Researcher: The target is the curli assembly protein CsgC from Hymenobacter.

Target sequence: MKRVPLVLAALLAQPGGAFVQVPVPPCQARLELTQHDQLLTVAGHCRSTAPAPAHYRYQLLVTRQSRAGRSQNSQGGEFMLLPNQDLVLSQVRVSALAHDEYQAKLLIFDLQGQIVARDSAGQGTAMH

Starting nanobody, numbered sequentially along the chain: EVQLVESGGGLVQAGGSLRLSCVASGIDYGLLAAAWYRQPPGNERDWVATIVLDRPNYADSVKGRFTVSRDNAKNTLYLQMNSLEPEDTATYYCWDIFDDIWGQGTLVTVSS

The predicted pose of the binder on its target:
Amino acid sequence: MKRVPLVLAALLAQPGGAFVQVPVPPCQARLELTQHDQLLTVAGHCRSTAPAPAHYRYQLLVTRQSRAGRSQNSQGGEFMLLPNQDLVLSQVRVSALAHDEYQAKLLIFDLQGQIVARDSAGQGTAMH
Amino acid sequence: EVQLVESGGGLVQAGGSLRLSCVASGIDYGLLAAAWYRQPPGNERDWVATIVLDRPNYADSVKGRFTVSRDNAKNTLYLQMNSLEPEDTATYYCWDIFDDIWGQGTLVTVSS
Repeated sequence: MKRVPLVLAALLAQPGGAFVQVPVPPCQARLELTQHDQLLTVAGHCRSTAPAPAHYRYQLLVTRQSRAGRSQNSQGGEFMLLPNQDLVLSQVRVSALAHDEYQAKLLIFDLQGQIVARDSAGQGTAMH
Repeated sequence: EVQLVESGGGLVQAGGSLRLSCVASGIDYGLLAAAWYRQPPGNERDWVATIVLDRPNYADSVKGRFTVSRDNAKNTLYLQMNSLEPEDTATYYCWDIFDDIWGQGTLVTVSS
């Protein structure tokens, strides 16, 4: 019977209680999609869930499949995220014609290169 | 659909080398973000190396011994493993991060 939040139980179980739960991600990645006319804007966001400032890298990747072919766009960079901050990282704009399919992925990395957060979005039948 | 097939695993003595390959099919934009993970016997899957676009990164336990690389023309991800130690024994998995697809794994056994 688990009536106490897992995170709080692990913090209260010192010493040796550090094995009680799976680590909470230090931030949340979020894709924001807006369409106006035949243009889709994909914006990447990262919101802190950690109590301290931290440095990250990100990559925003967008692919589009149309009758004319396929295309891909990417943006990336380094950033610092403060506690309680919700940061807009960058945005990518692509055509959004009828029957076009797109897939977007936002990846957040720590400075060691390990992924710490991600989000996915798509339009059409290609939601992976 | 995207599929990944790892190869190149096997039995090798400590101090030896192996080169793992991960061939991707069903991808028309290349492996934009990919990684190697490994699962030692009886343990959880551990991060080994990541390559995003052209920037590689490595877990501390493999720095200087392992090299990740990518050949976009062949849609193939490589892991060159040198100076192998018994602690490197694991099933090695390729991960296409962008498509969120894993390969089936290739077993590497390092004997002392």

Modeller: Every structure and binding effect here comes from computation rather than measurement.

Researcher: How would you classify the predicted effect of the binder mutation Asp28→Ile on affinity: enhancing, neutral or detrimental?

Modeller: Enhancing. In CDR1, Asp28 lies against the target's Arg70 and forms a salt bridge with it. Isoleucine gives up the charge pairing but stays against Arg70 and adds a backbone hydrogen bond. Arginine's long hydrocarbon stem may suit a nonpolar neighbour. This mutant becomes the parent sequence.

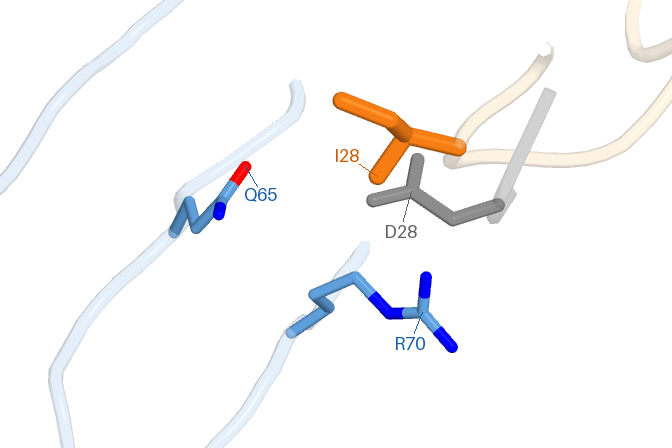
Asp28→Ile near the target's Gln65 and Arg70, with the old side chain gray, the new one orange and target residues blue. These views use one predicted model apiece and draw its polar contacts as dashes; the text counts only contacts that most of the models share.

Researcher: If Leu53→Ile + Phe98→Asp were made, would binding suffer?

Modeller: Yes, predicted binding would suffer badly. Leu53 in CDR2 rests on the target's Gln59 and Leu61, while Phe98 in CDR3 covers Leu61, Thr63, Gln103 and Lys105. The mutant has no reliable docking position. Replacing a broad ring with a small charged group is a plausible cause, though the mutations aren't separated.

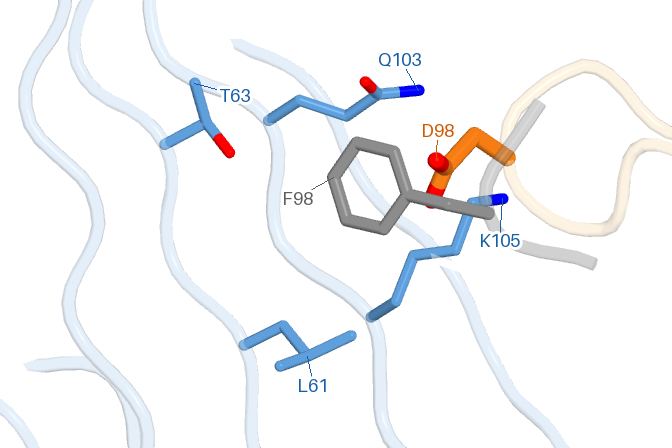
Phe98→Asp with the target's Leu61, Thr63, Gln103 and Lys105.

Researcher: Does Ile97→Leu + Asp99→Glu weaken the interaction?

Modeller: No, the modelled interaction tightens greatly. In CDR3, Ile97 contacts the target's Leu107 and Ile115, whereas leucine keeps only Leu107. Residue 99 just grazes the target's Gln103 before and after. The binder shifts position, and these contacts don't explain the gain. Both mutations join the parent sequence.

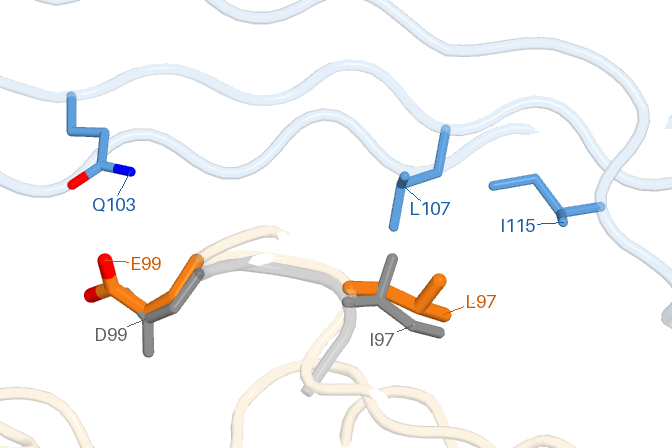
Ile97→Leu + Asp99→Glu with the target's Gln103, Leu107 and Ile115.

Researcher: Is the Leu53→Lys mutant a stronger binder than the parent sequence?

Modeller: No, it is predicted to be weaker. Leu53 now only brushes the target's Gln59, Leu61 and Ser74. Lysine loses the touch on Leu61, and the binder moves. Extra positive charge may be unwelcome on a target face already rich in arginine and lysine.

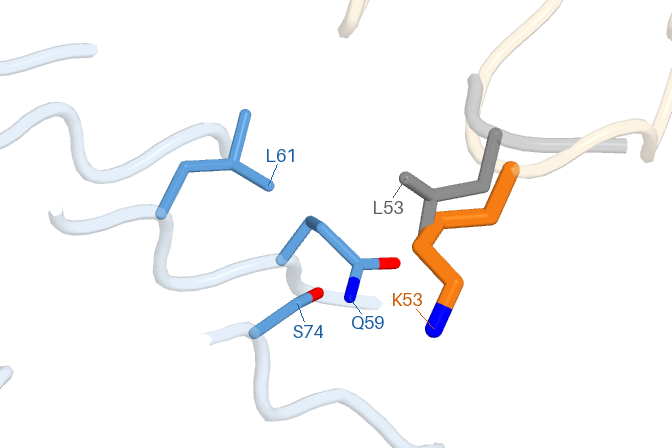
Leu53→Lys with the target's Gln59, Leu61 and Ser74.

Researcher: Would you class Asp100→Trp as enhancing, neutral or detrimental?

Modeller: Strongly detrimental, by prediction. Asp100 in CDR3 forms salt bridges with the target's Lys105 and Arg118. Tryptophan is bulky and uncharged, and with it no dependable complex emerges. That suggests the acid helps anchor the loop.

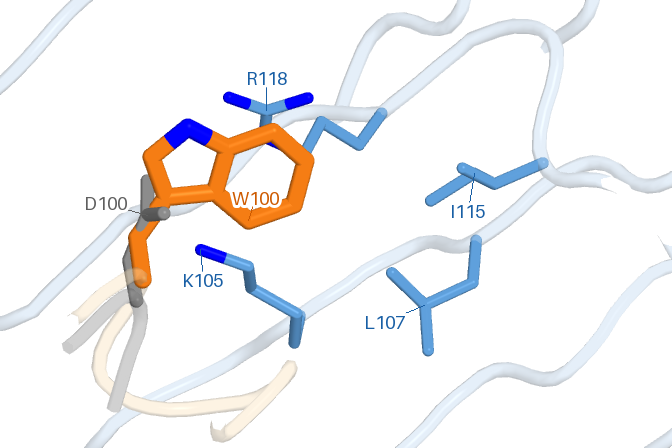
Asp100→Trp laid onto the parent's pose, with the target's Lys105, Leu107, Ile115 and Arg118.

Researcher: Would binding suffer with Phe98→Ser?

Modeller: Yes, it is expected to suffer severely. The ring spans the target's Leu61, Thr63, Gln103 and Lys105, and with serine the binder can't be placed with any certainty. This mutation stands alone, so position 98 itself matters, probably because a small polar side chain leaves that surface uncovered.

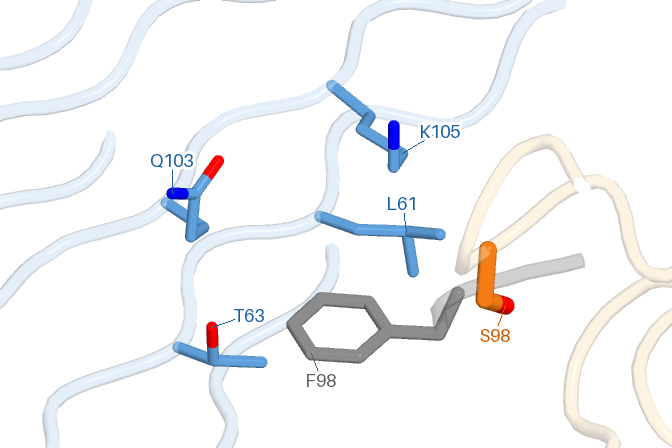
Phe98→Ser with the target's Leu61, Thr63, Gln103 and Lys105.

Researcher: Does Ile28→Glu + Tyr29→Gln weaken the interaction?

Modeller: Yes, it weakens the predicted interaction sharply. Both CDR1 residues lean on the target's Arg70, and Tyr29 also on Thr63. Glu28 makes a backbone hydrogen bond to Arg70 but no salt bridge. Gln29 stays on Thr63 and hydrogen-bonds to it, Gln103 and, through backbone, Gln72. The new bonds may not repay the lost packing around Arg70, since polar groups must shed water to form them.

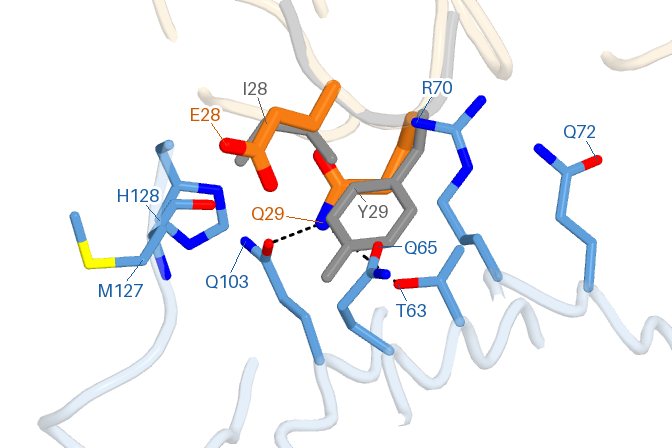
Ile28→Glu + Tyr29→Gln with the target's Thr63, Arg70, Gln72 and Gln103, the old binder laid onto the new pose.

Researcher: Does the Leu32→Arg + Asp100→Ser mutant bind more strongly than the parent sequence?

Modeller: No, it is computed to be far weaker, with no trustworthy bound arrangement. Leu32 in CDR1 only skims the target's Leu61, Thr63 and Gln72. Arginine adds positive charge there, while serine removes the acid that pairs with the target's Lys105 and Arg118. Either change could be responsible.

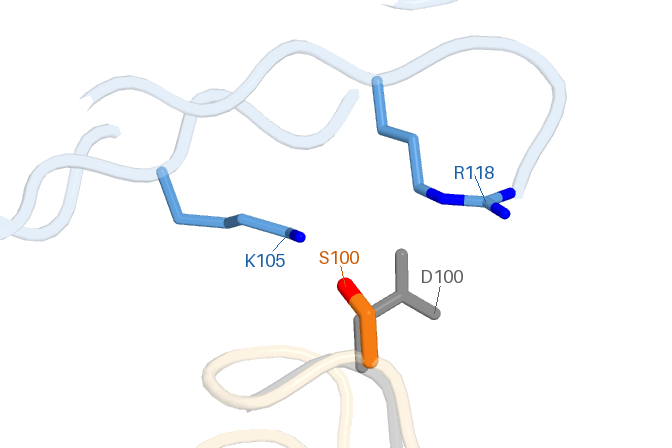
Asp100→Ser laid onto the parent's pose, with the target's Lys105 and Arg118.

Researcher: How do you classify Ile28→Thr + Leu97→Asp?

Modeller: As highly detrimental to predicted affinity. Thr28 loses hold of the target's Arg70. Asp97 leaves the target's Leu107 for a salt bridge with Lys105 and a backbone hydrogen bond to Arg118. As the binder shifts, its Leu32 and Thr50 gain contacts, but Tyr29 comes off the target's Thr63 and Arg70, and Phe98 off Leu61. The new charge pair apparently can't offset that disruption.

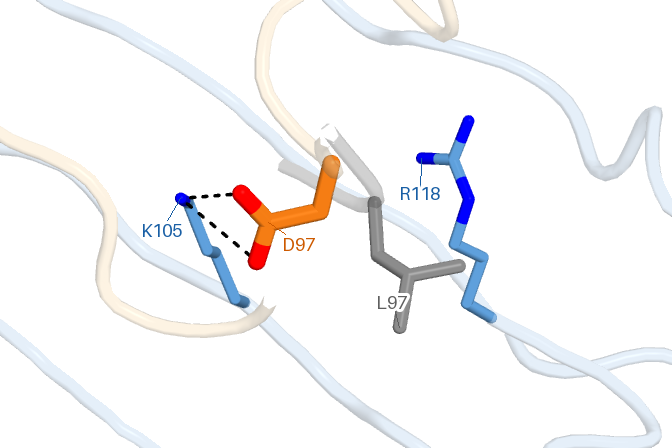
Leu97→Asp with the target's Lys105 and Arg118, the old binder laid onto the new pose.

Researcher: If Tyr29→Phe were made, would binding suffer?

Modeller: No, it is predicted to hold steady. Phenylalanine sits against the target's Thr63 and Arg70 just as tyrosine does, so the hydroxyl seems dispensable. The parent sequence keeps Tyr29.

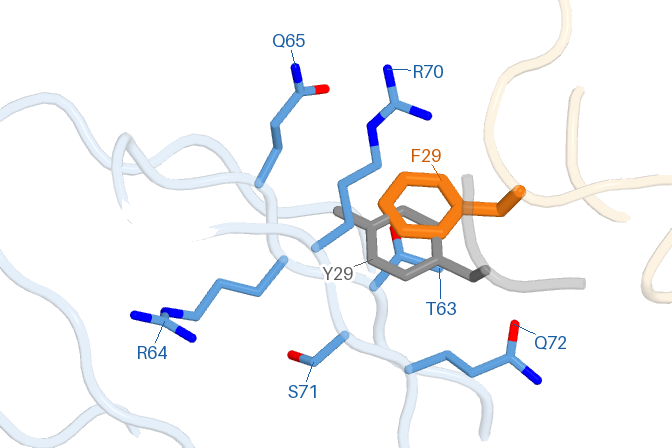
Tyr29→Phe with the target's Thr63, Arg70 and Gln72.

Researcher: Does Phe98→Trp weaken the interaction?

Modeller: Yes, the modelled interaction weakens greatly. Tryptophan keeps the target's Leu61 and Thr63 and reaches Val62, but loses Gln103 and Lys105. The binder is displaced, and its Trp95 parts from the target's Arg118. The larger ring seems to fit poorly, so being aromatic isn't enough.

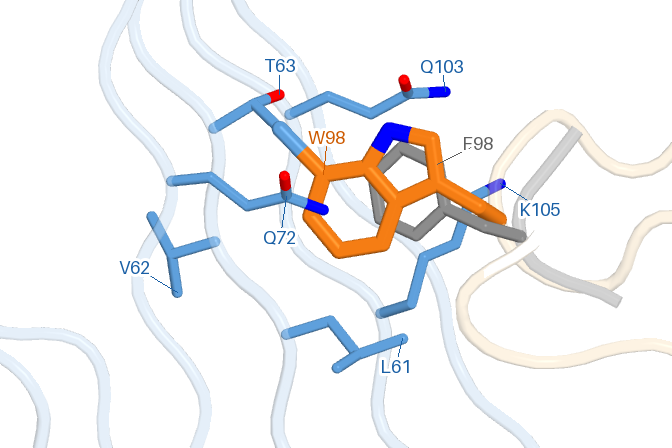
Phe98→Trp with the target's Leu61, Val62, Thr63, Gln103 and Lys105.

Researcher: Is Tyr29→Phe + Thr50→Ala a stronger binder than the parent sequence?

Modeller: No, it is predicted to be much weaker, and its placement is unresolved. Tyr29→Phe alone is neutral and preserves the contacts with the target's Thr63 and Arg70, which points to Thr50→Ala. This CDR2 threonine hydrogen-bonds to the backbone of Gly113 in a target loop, and alanine has no hydroxyl to do that.

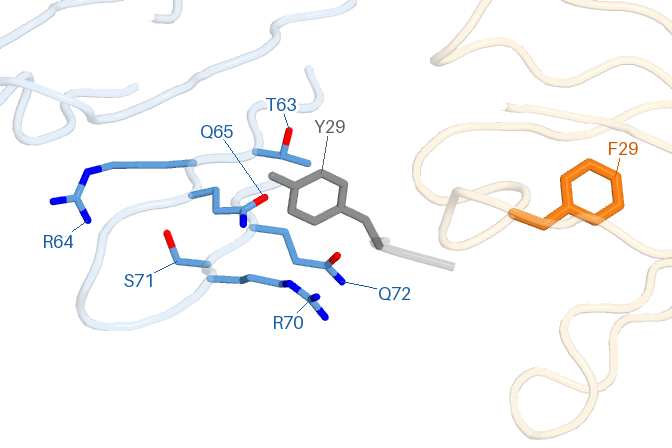
Tyr29→Phe laid onto the parent's pose, with the target's Thr63, Arg70 and Gln72.

Researcher: Is Tyr29→Arg + Leu97→Ile enhancing, neutral or detrimental?

Modeller: Very detrimental in the prediction. Arg29 trades the ring's packing on the target's Arg70 for a backbone hydrogen bond, hydrogen-bonds to Thr63 and Gln103, and forms a salt bridge with Glu101. Ile97 keeps the target's Leu107 and adds Ile115 and a backbone bond to Lys105. However, the binder shifts, and its Thr50 and Asn57 lose the target's Gly113 and Gln112, respectively. Loosening that loop may outweigh the local gains.

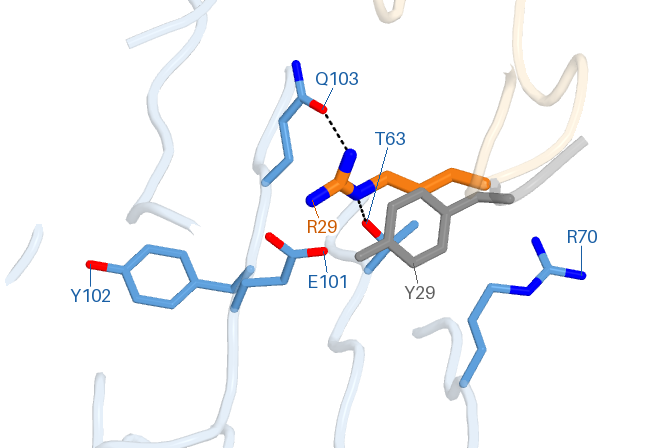
Tyr29→Arg with the target's Thr63, Arg70, Glu101 and Gln103, the old binder laid onto the new pose.

Researcher: Would binding suffer if Arg55→Ile + Glu99→Thr were made?

Modeller: Yes, predicted binding would drop steeply. Arg55 in CDR2 lies against the target's Arg57 despite their like charges, and Glu99 grazes the target's Gln103. Neither replacement keeps a lasting contact. In the altered pose, the binder's Leu53 and Leu97 gain contacts, but Thr50 again loses its bond to the target's Gly113. Any relief from repulsion appears too small to compensate.

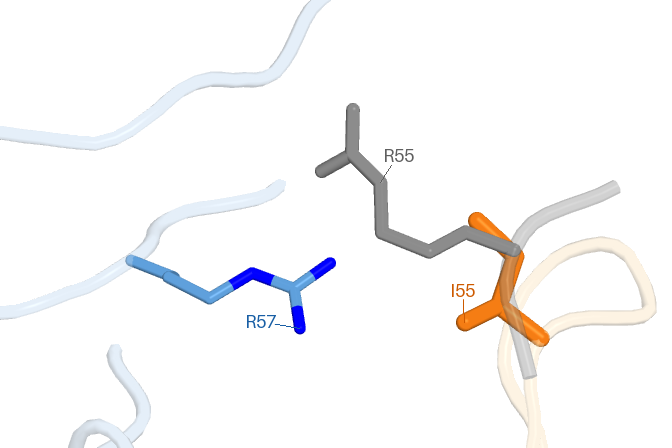
Arg55→Ile with the target's Arg57.

Researcher: Does Tyr29→His + Asn57→Ser weaken the interaction?

Modeller: No, the computed interaction tightens. Histidine's ring preserves the contacts with the target's Thr63 and Arg70. In CDR2, Ser57 stays on the target's Gly113 but releases Gln112, which now hydrogen-bonds to the binder's framework Asp60. The smaller serine may make room for that bond, though neither mutation can be credited alone. Both enter the parent sequence.

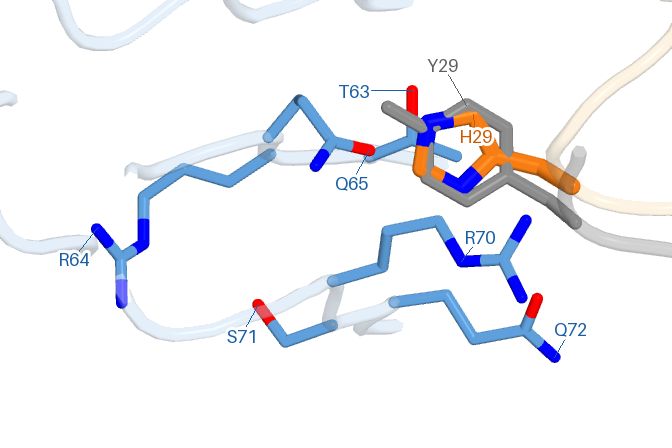
Tyr29→His with the target's Thr63, Arg70 and Gln72.

Researcher: Is the Ile28→Val + Phe98→Val mutant stronger than the parent sequence?

Modeller: No, weaker by prediction. Val28 hardly reaches the target's Arg70. Of the ring's former partners, Val98 keeps only Lys105, adding a backbone hydrogen bond to it. The binder's Leu97 and Asp100 gain contacts with the target's Arg118, but Leu97 leaves Leu107 and Ser57 leaves Gly113. Both valines are nonpolar but probably too short.

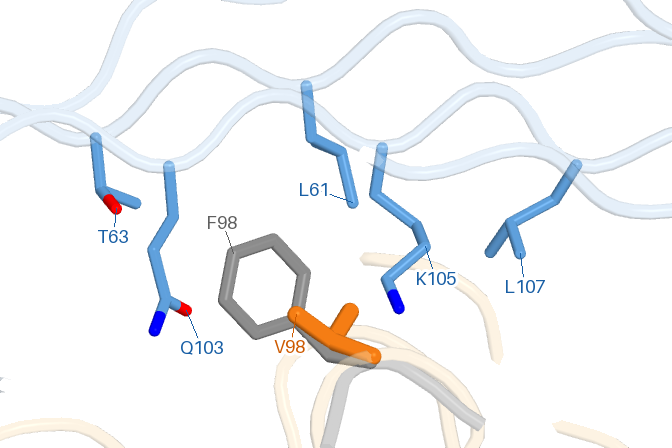
Phe98→Val with the target's Leu61, Thr63, Gln103, Lys105 and Leu107.

Researcher: How would you classify His29→Asp + Leu53→Glu?

Modeller: Neutral for predicted affinity. Asp29 keeps the target's Thr63, swaps packing on Arg70 for a salt bridge, and adds contact and a backbone hydrogen bond with Gln72. Glu53 replaces leucine's faint contacts with a hydrogen bond to the target's Ser74. Acids seem tolerated here, though opposing effects could cancel. The parent sequence stays as it is.

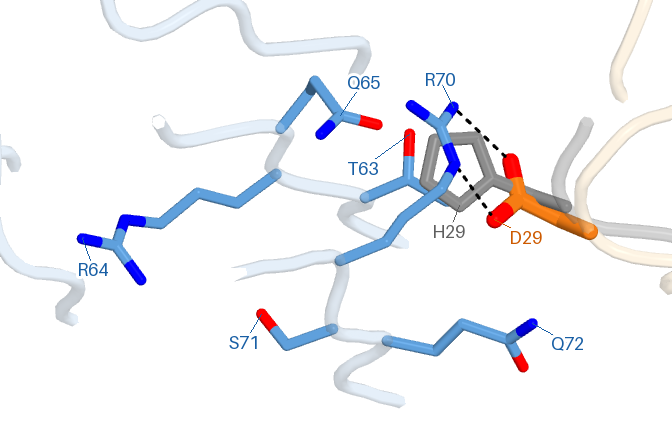
His29→Asp with the target's Thr63, Arg70 and Gln72.

Researcher: Which design comes out best overall?

Modeller: The one carrying Asp28→Ile + Tyr29→His + Asn57→Ser + Ile97→Leu + Asp99→Glu. It is predicted to bind far better than the starting nanobody, with a confidently modelled interface.

Final sequence: EVQLVESGGGLVQAGGSLRLSCVASGIIHGLLAAAWYRQPPGNERDWVATIVLDRPSYADSVKGRFTVSRDNAKNTLYLQMNSLEPEDTATYYCWDLFEDIWGQGTLVTVSS

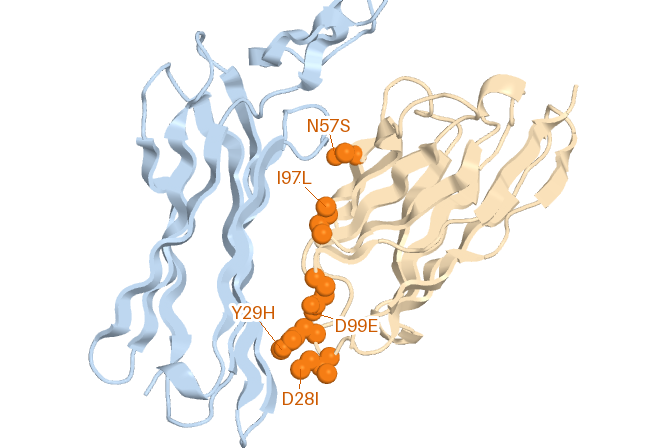
The whole final complex, with the target pale blue, the binder pale orange and side chains that differ from the start as orange spheres.

Researcher: What does this target want from a binder?

Modeller: The predictions favor a CDR3 that covers the target's strands with well-sized nonpolar side chains. Phe98 lies over the target's Leu61, Thr63, Gln103 and Lys105, and every mutant replacing it fares worse. In the final complex, the binder's Leu97 meets the target's Leu107, Phe109 and Ile115, and Trp95 meets Ile115 and Arg118. Beside them, the predictions favor an acid at binder position 100 to pair with the target's Arg118, while Glu99 hydrogen-bonds to Gln103.

In CDR1, isoleucine is preferred at position 28, against the target's Arg70. Position 29 is more permissive, accepting tyrosine, phenylalanine, histidine and, in one combination, aspartate, all of which engage the target's Thr63 and Arg70. The target's Gln112–Gly113 loop is held by the binder's Trp47, Ser57, Asp60 and Thr50, whose hydroxyl looks worth keeping.

The predictions argue against shrinking or enlarging the binder's Phe98, removing the acid at 100 or placing lysine at 53. They also discourage gaining a salt bridge or hydrogen bond at the cost of existing packing or the grip on that target loop.